One face of Glr1837, a protein from Gloeobacter, poses a problem of charge and water. Its strands and loops are crowded with arginines, interspersed with other polar groups and a few nonpolar side chains. A binder that covers this surface strips water from it, and has to repay that cost with contacts of its own.

Target sequence: MSIELTQLLDLPNVYVERQSINELGIFFYLQPLAQEILCPGCGQLTDIQHQARPLQVRDLMMRKKPVFLRIPRRQFYCKACQRYCTEKLEFLDWRRRHTRRFEEDVYERVQHSSLEQIAREEGISPEAVRGIFEHVAVESKKRLGRSKAHQHR

The starting design is a helical minibinder of 80 residues: MMSKEEYKKELMKELQDLMKEYEELEKNDDGNGGDKDIIEDLLEDILNLIEQLMEIFGDEEVEELRYYYNYFEEKYEERQ

This is the structural model for those sequences.
């Protein structure tokens, strides 16, 4: 465990076990901190870990090198639901392979630069950039709509 | 330290494991919705991993991956 790298990376509920650098970029190998999760289906706590699948997630660049997060994403058994459920990670929207902060950064940059330029800078396809932009746009509308619903004039 | 080639092999192994899991879940799917979200999540993970592999591999190496992508994308759309 690296306390210093964990603090520098600044992601919730994980720690940096190790890192490596290769020609593809900088890799942080993470472990979850929590021993239990809330079941996404019913909200009850479970600590019955069944298995974990390796997950790779792209994060914000460091010194112009791509940053990849490798984390065991865990599957738990929920006694209340009598089925398996996959943990949700706070730094990642469901079913995404880029951190939320990475996708928000791309969304901001598309306001002021072409998809092709951003794709070159990030080493991903223009189609991936477009997909990220569209995803963040949808999520932003959901957050804005909820915020407006709670506001009083 | 992991080389680029070792990393490619690791990701291909992960893809093969996910596809095997999908086959098992699909075979045992009773259609009542108990495993529906898990199967959809797995299909999304498979598609995302294939996309990551295609970015790492060159165009010539992606023909097999494109076949898998089309196959699992169709399976995903059938469940929407």
């Amino acid at each position: 465990m690296s306390i210093e790298l964990t603090q520098l990376l600044d992601l919730p509920n994980v720690y940096v076990e190790r890192q490596s650098i290769n020609e593809l970029g900088i890799f942080f190998y993470l472990q979850p901190l929590a021993q239990e999760i809330l079941c996404p289906g019913c909200g009850q706590l479970t600590d019955i870990q069944h298995q974990a699948r390796p997950l790779q997630v792209r994060d914000l660049m460091m010194r112009k090198k791509p940053v990849f997060l490798r984390i065991p994403r865990r599957q738990f058994y929920c006694k209340a639901c009598q089925r398996y459920c996959t943990e949700k990670l706070e730094f990642l929207d469901w079913r995404r392979r880029h951190t939320r902060r990475f996708e928000e950064d791309v969304y901001e940059r598309v306001q002021h630069s072409s998809l092709e330029q951003i794709a070159r800078e990030e080493g991903i396809s223009p189609e991936a950039v477009r997909g990220i932009f569209e995803h963040v746009a949808v999520e932003s509308k959901k957050r804005l709509g909820r915020s407006k619903a709670h506001q009083h004039r | 330290m992991m080389s680029k080639e070792e990393y490619k092999k690791e990701l291909m192994k992960e893809l093969q494991d996910l596809m095997k899991e999908y086959e098992e879940l699909e075979k045992n799917d009773d259609g009542n919705g108990g495993d529906k979200d898990i199967i959809e999540d797995l299909l999304e993970d498979i598609l995302n991993l294939i996309e990551q592999l295609m970015e790492i591999f060159g165009d010539e190496e992606v023909e097999e991956l494109r076949y898998y992508y089309n196959y699992f994308e169709e399976k995903y759309e059938e469940r929407q």

However plausible they look, all the structures and binding effects here are computed, and none is measured. Each variant is made from the best design so far, called the parent, and compared with it. Swaps are always in the binder.

The first variant changes E to L at position 21, where the glutamate on helix 1 forms a salt bridge with target R53. Its predicted affinity for the target is maintained, and the parent stays. The leucine only grazes target Q51 and R53, while the backbone of binder K4 gains a hydrogen bond to target E23. The salt bridge may be worth little here, as is common for ion pairs that compete with water.

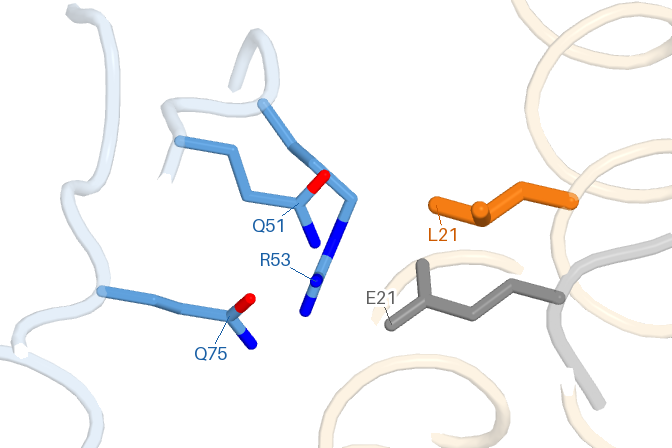
E to L at position 21 beside target Q51, R53 and Q75, with the old side chain gray, the new one orange and target residues blue. Throughout, dashed lines are the polar contacts of just the one model drawn; the text counts only contacts that most of the models share.

The next variant pairs K to R at position 4 with E to L at position 55. K4 rests against target E23 and L24, while E55, on helix 2, has no lasting partner. Predicted binding is judged equivalent to the parent's, and neither swap is kept. The variant cannot be placed reliably on the target, so its contacts offer no explanation.

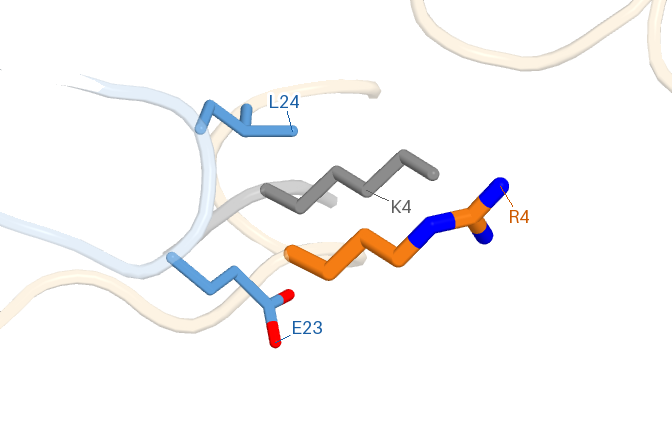
K to R at position 4, with target E23 and L24.

Helix 1 takes K to P at position 4 and L to I at position 18, replacing residues that lie against target E23 and L24, and against target R53, respectively. The model suggests that this leaves affinity about where it was, so the parent stands. Proline is often tolerated near the start of a helix, but the binding pose is too uncertain to interpret.

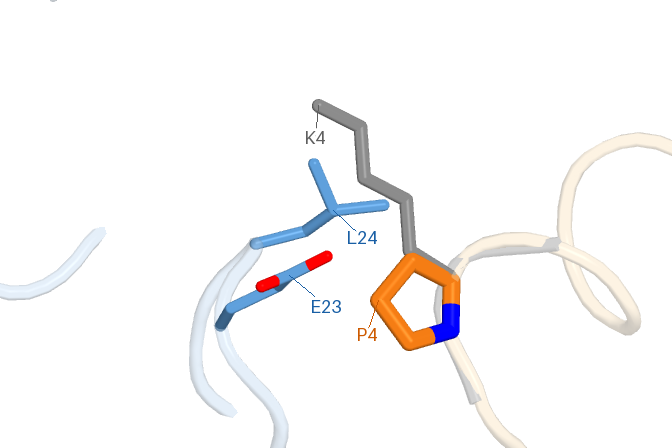
K to P at position 4, with the variant laid onto the parent's pose beside target E23 and L24.

Here L to E at position 49 and E to D at position 55 are examined. Neither helix 2 residue touches the target consistently in the parent. Modelled binding is essentially unaffected, and both swaps are dropped. E49 finds no partner and D55 only brushes target G123, so the acids probably add little to the interface.

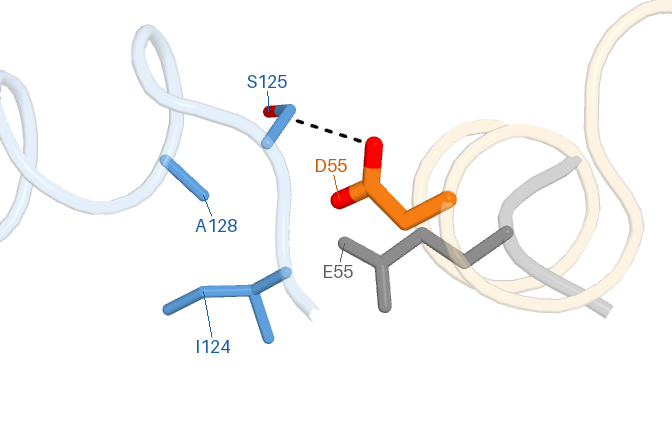
E to D at position 55, with target I124, S125 and A128.

A single swap, Q to N at position 52, shortens a helix 2 side chain that hydrogen bonds to the backbone of target Q56. Predicted affinity increases greatly, and this variant becomes the parent. N52 keeps the backbone bond and adds a hydrogen bond to target R97. Binder Y7 now also presses against target Q56, and binder E55 forms a salt bridge with target R97. Asparagine carries the same amide on an arm one methylene shorter, which may let the helix settle against the strand and bring other side chains into reach.

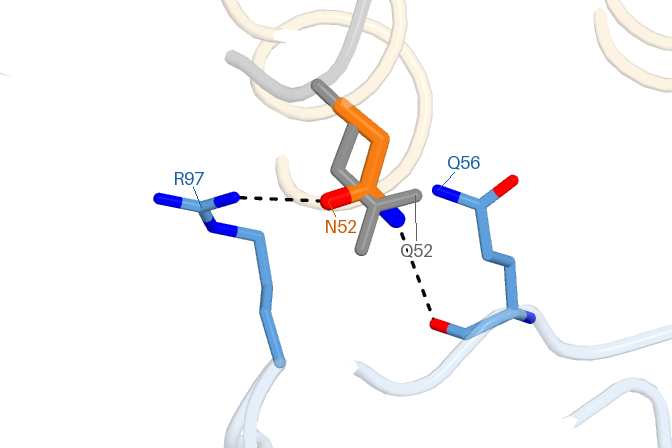
Q to N at position 52, with target Q56 and R97.

On this parent come I to Y at position 38 and N to Y at position 48, both in helix 2. I38 sits against target Q75 and Y84, while N48 touches target R97 and hydrogen bonds to the backbone of target R95. Computed binding is judged far worse, and the pair is discarded. Y38 adds contacts with target H50, Q51 and R53. Y48 bonds to the backbone of target Q56, and binder N52 loses its bond there. The bulky rings may gain their contacts by disturbing a better arrangement.

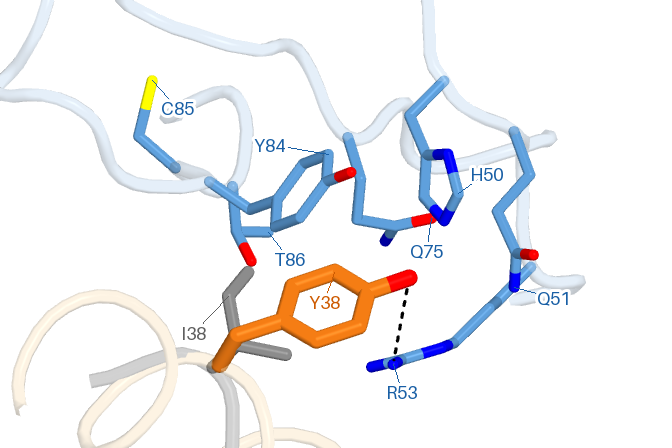
I to Y at position 38, with target H50, Q51, R53, Q75 and Y84.

Another variant combines N to Q at position 48 with E to I at position 55. N48 meets target R95 and R97, and E55 pairs with target R97 while leaning on target I124. The model puts affinity far lower than before, and the parent is retained. No dependable pose emerges. Loss of the E55 salt bridge is a possible cause, although the longer amide at 48 could also be responsible.

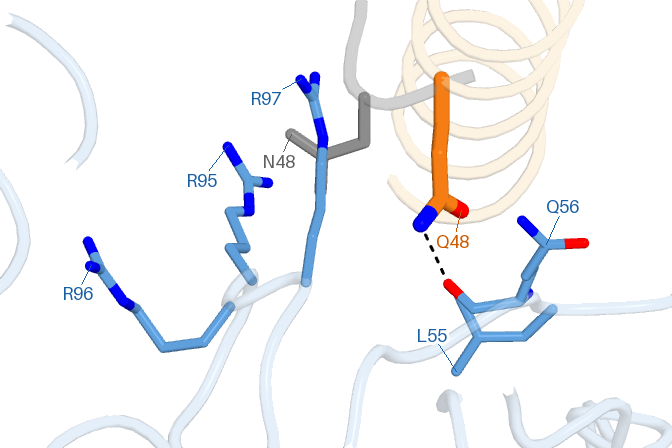
N to Q at position 48, with target L55, Q56, R95, R96 and R97.

Next examined are D to E at position 45 and F to H at position 57. On helix 2, D45 bridges target R53 and R73, and F57 covers target L24. Predicted binding is diminished, and neither swap goes forward. E45 keeps the same salt bridges, but H57 has no stable contact, and binder E10 loses its salt bridge to target R70. Uncovering L24 is a likely cost, though the swaps are not tested apart.

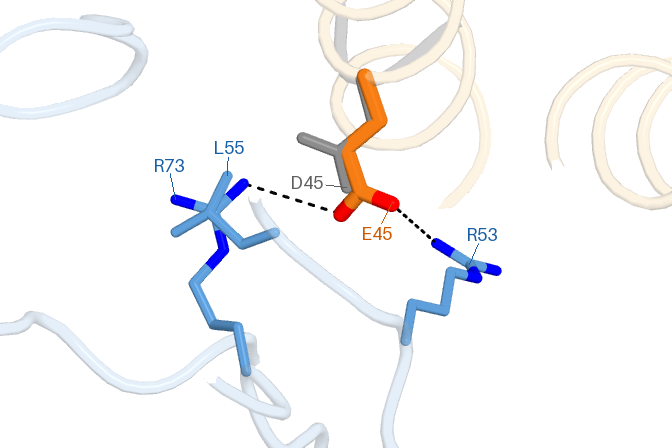
D to E at position 45, with target R53, L55 and R73.

L to V at position 25 comes together with I to F at position 56. L25, on helix 1, has no regular target contact, whereas I56, on helix 2, nestles against target L24 and F68. Predicted affinity decreases sharply, and the parent stays. V25 remains out of contact, and F56 keeps the isoleucine's partners while adding target Q56. Elsewhere, binder M1 and Y76 gain contacts as M2, Y7 and E10 lose some. The larger ring may shift the binder, or valine may weaken helix 1.

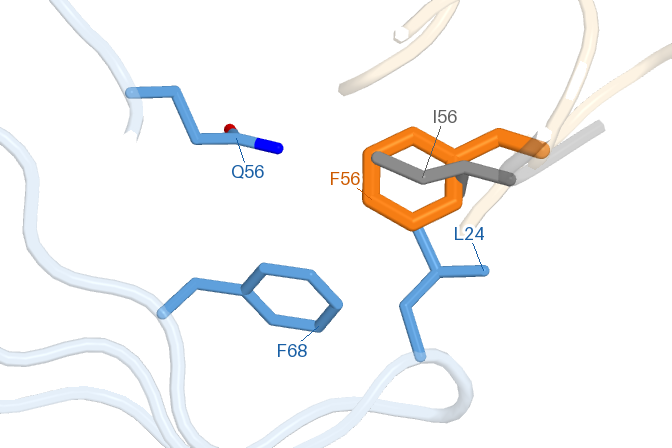
I to F at position 56, with target L24, Q56 and F68.

The following variant has Y to N at position 7 and E to M at position 40. Y7, on helix 1, lies across target F27, Q56 and R70 and hydrogen bonds to Q56. E40, on helix 2, pairs with target R95. Against the parent, modelled binding is judged far worse, and the swaps are set aside. N7 reaches only target L24, and M40 holds nothing steadily. Either a small polar residue beside a nonpolar patch or the missing salt bridge could explain the fall.

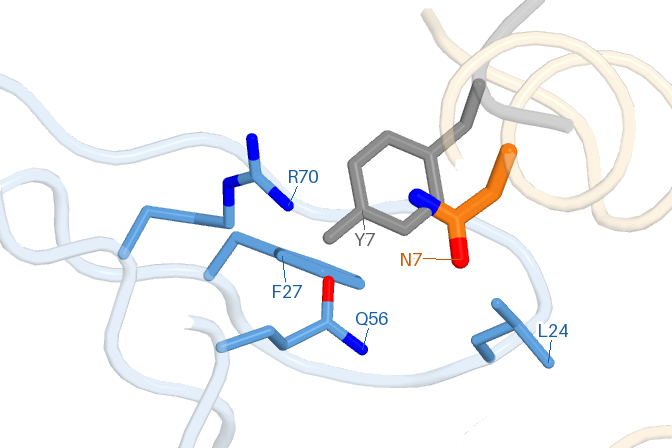
Y to N at position 7, with target L24, F27, Q56 and R70.

Helix 1 now takes L to Q at position 11 and L to S at position 18. L11 skims target Q56 and R70, and L18 lies against target R53. The model suggests that affinity ends up much lower, so both leucines stay. Q11 and S18 scarcely reach target R70 and R53, respectively, and binder E10, E21 and N48 lose polar contacts, though D41 gains new ones. The leucines may support the binder's own helical packing as well as the interface.

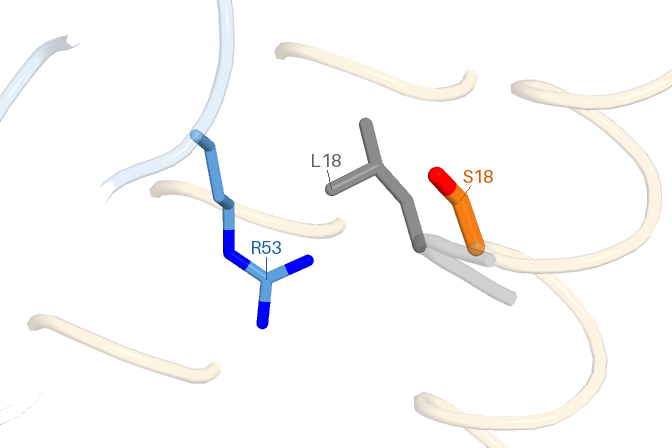
L to S at position 18, with target R53.

Here the swaps are E to Y at position 40 and E to L at position 55, whose glutamates pair with target R95 and R97, respectively. Predicted binding is greatly diminished, and the parent is unchanged. The pose is uncertain, but removing acids beside this arginine-rich loop plausibly hurts. Leucine at 55 was earlier part of a neutral variant, when E55 had no salt bridge to lose.

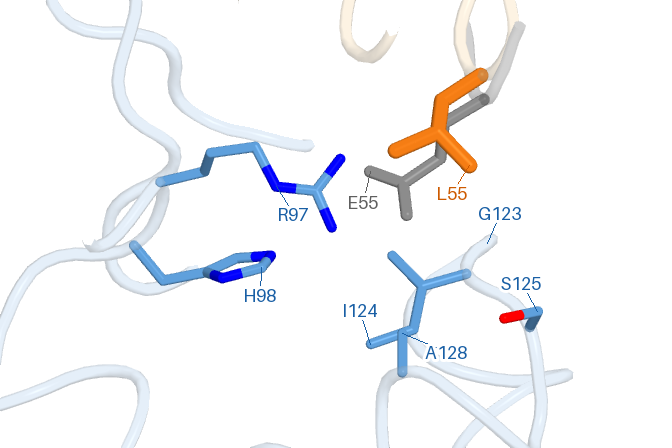
E to L at position 55, with target R97, H98, G123 and I124.

Two neighbours on helix 2 change together, E to I at position 44 and D to S at position 45. E44 rests on target R95, and D45 bridges target R53 and R73. Predicted affinity increases, and both swaps pass into the new parent. I44 lies against target W94 and R95, while S45 touches target R53 without the salt bridges. Binder D37 gains hydrogen bonds to target Q75 and Y84, though some contacts near the binder's N terminus are lost. Better seating of helix 2 may outweigh the missing charges, but neither swap can be credited alone.

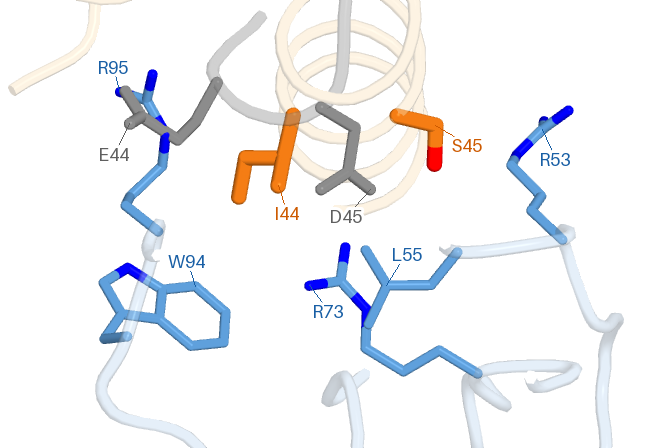
D to S at position 45 and E to I at position 44, with target R53, L55, R73, W94 and R95.

The next pair is L to V at position 42 and E to D at position 61. L42, on helix 2, touches target R53, and E61 sits in a loop with no persistent target contact. Computed binding is judged equivalent, so the parent stands. V42 only just reaches R53, and D61 stays unengaged. Gains around binder M2 and Y7 may offset losses along helix 2.

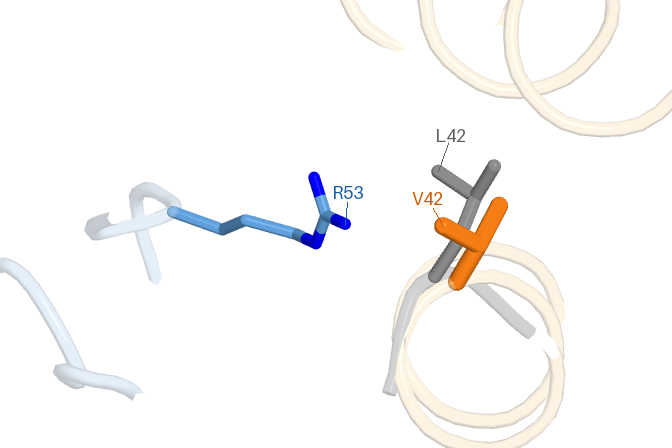
L to V at position 42, with target R53.

I to V at position 44 trims the side chain lying against target W94 and R95. The model leaves affinity about where it was, and the swap is not kept. V44 touches the same residues, while binder L47 and Y76 gain contacts with them and binder D41 loses its salt bridge to target R73. Isoleucine's extra carbon appears to matter little.

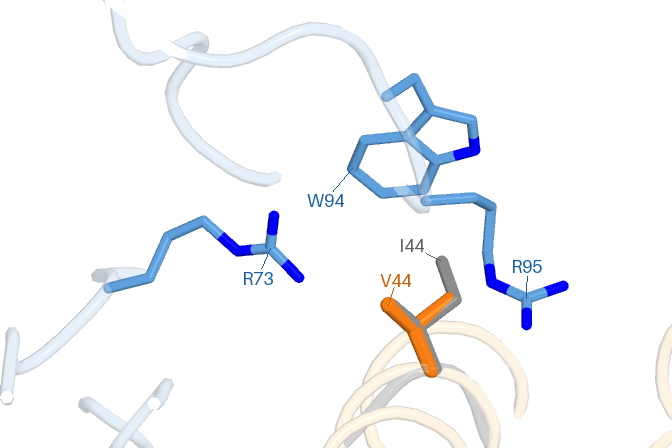
I to V at position 44, with target R73, W94 and R95.

Now Y to V at position 7 is examined with I to E at position 44. In this parent Y7 touches target L24 and F27 and hydrogen bonds to target Q56, while I44 meets target W94 and R95. Predicted binding is enhanced, and the variant becomes the parent. V7 fits against target N22 and L24, and the restored E44 touches target R95 and pairs with target R73. Binder M2 gains a backbone hydrogen bond to target E23, and binder E14 and L18 meet target P54. Valine, small but nonpolar unlike the earlier asparagine, may help helix 1 settle, although the new salt bridge could equally account for the gain.

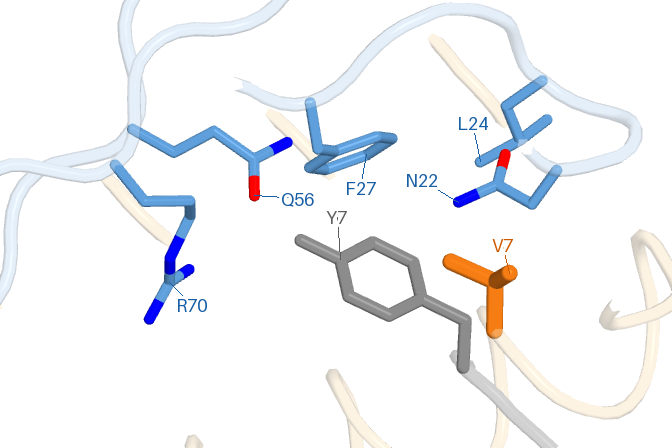
Y to V at position 7, with target N22, L24, F27, Q56 and R70.

A further variant carries E to R at position 21 and L to F at position 42. Both old residues meet target R53, E21 through a salt bridge and L42 through packing. Predicted affinity decreases, and the parent is kept. R21 has no settled contact, F42 still touches R53, and binder D37 loses its hydrogen bond to the backbone of target Y84. Since leucine was tolerated at 21, charge repulsion or the bulk of F42 seems a likelier cause than the lost salt bridge alone.

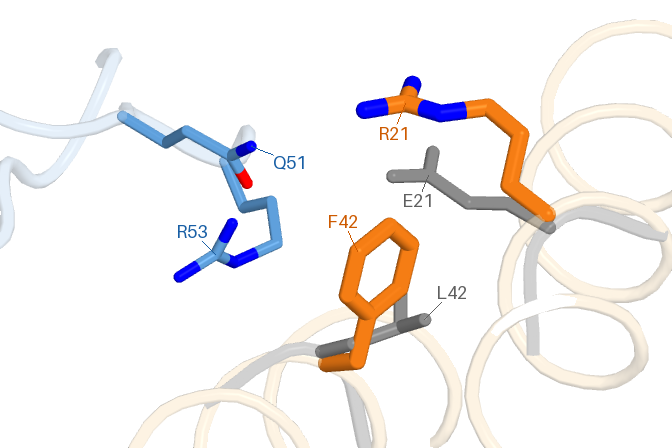
L to F at position 42 and E to R at position 21, with target Q51 and R53.

The best design overall carries Y to V at position 7, D to S at position 45 and Q to N at position 52. It is predicted to bind far better than the start, and its interface is modelled with confidence.

Its sequence: MMSKEEVKKELMKELQDLMKEYEELEKNDDGNGGDKDIIEDLLESILNLIENLMEIFGDEEVEELRYYYNYFEEKYEERQ

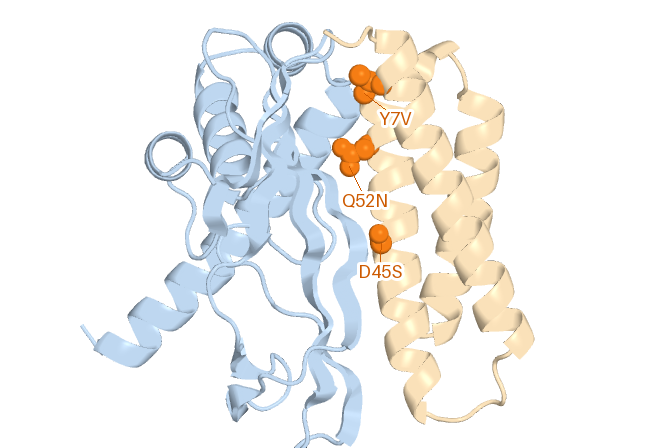
The whole final complex, with the target pale blue, the binder pale orange and the side chains that differ from the start as orange spheres.

For this target, the predictions favor a binder whose second helix engages the exposed strand backbone around target P54 and Q56 through short polar side chains. Asparagine at 52 has the clearest support, being the only swap that improves predicted binding by itself. Binder N48 and S45 hydrogen bond to the same stretch, though their contributions are never isolated. Around them, acids meet the arginines: binder D41 and E44 pair with target R73, E51 with target R95, E55 with target R97, D37 with target R83 and E14 with target R70. Not every acid appears necessary, since position 21 tolerates leucine, 45 accepts serine, and 44 accommodates isoleucine or valine.

The predictions also favor nonpolar cover for target L24 from binder V7, I56 and F57, along with isoleucine at 38 against target H50 and Y84, and leucines at 11 and 18. What to avoid is less certain, because it rests on paired swaps. The variants predicted to bind worse introduce aromatic bulk at 38, 42, 48 or 56, put polar residues at nonpolar positions, remove the acids at 40 or 55 once N52 is in place, or set a positive charge beside target R53.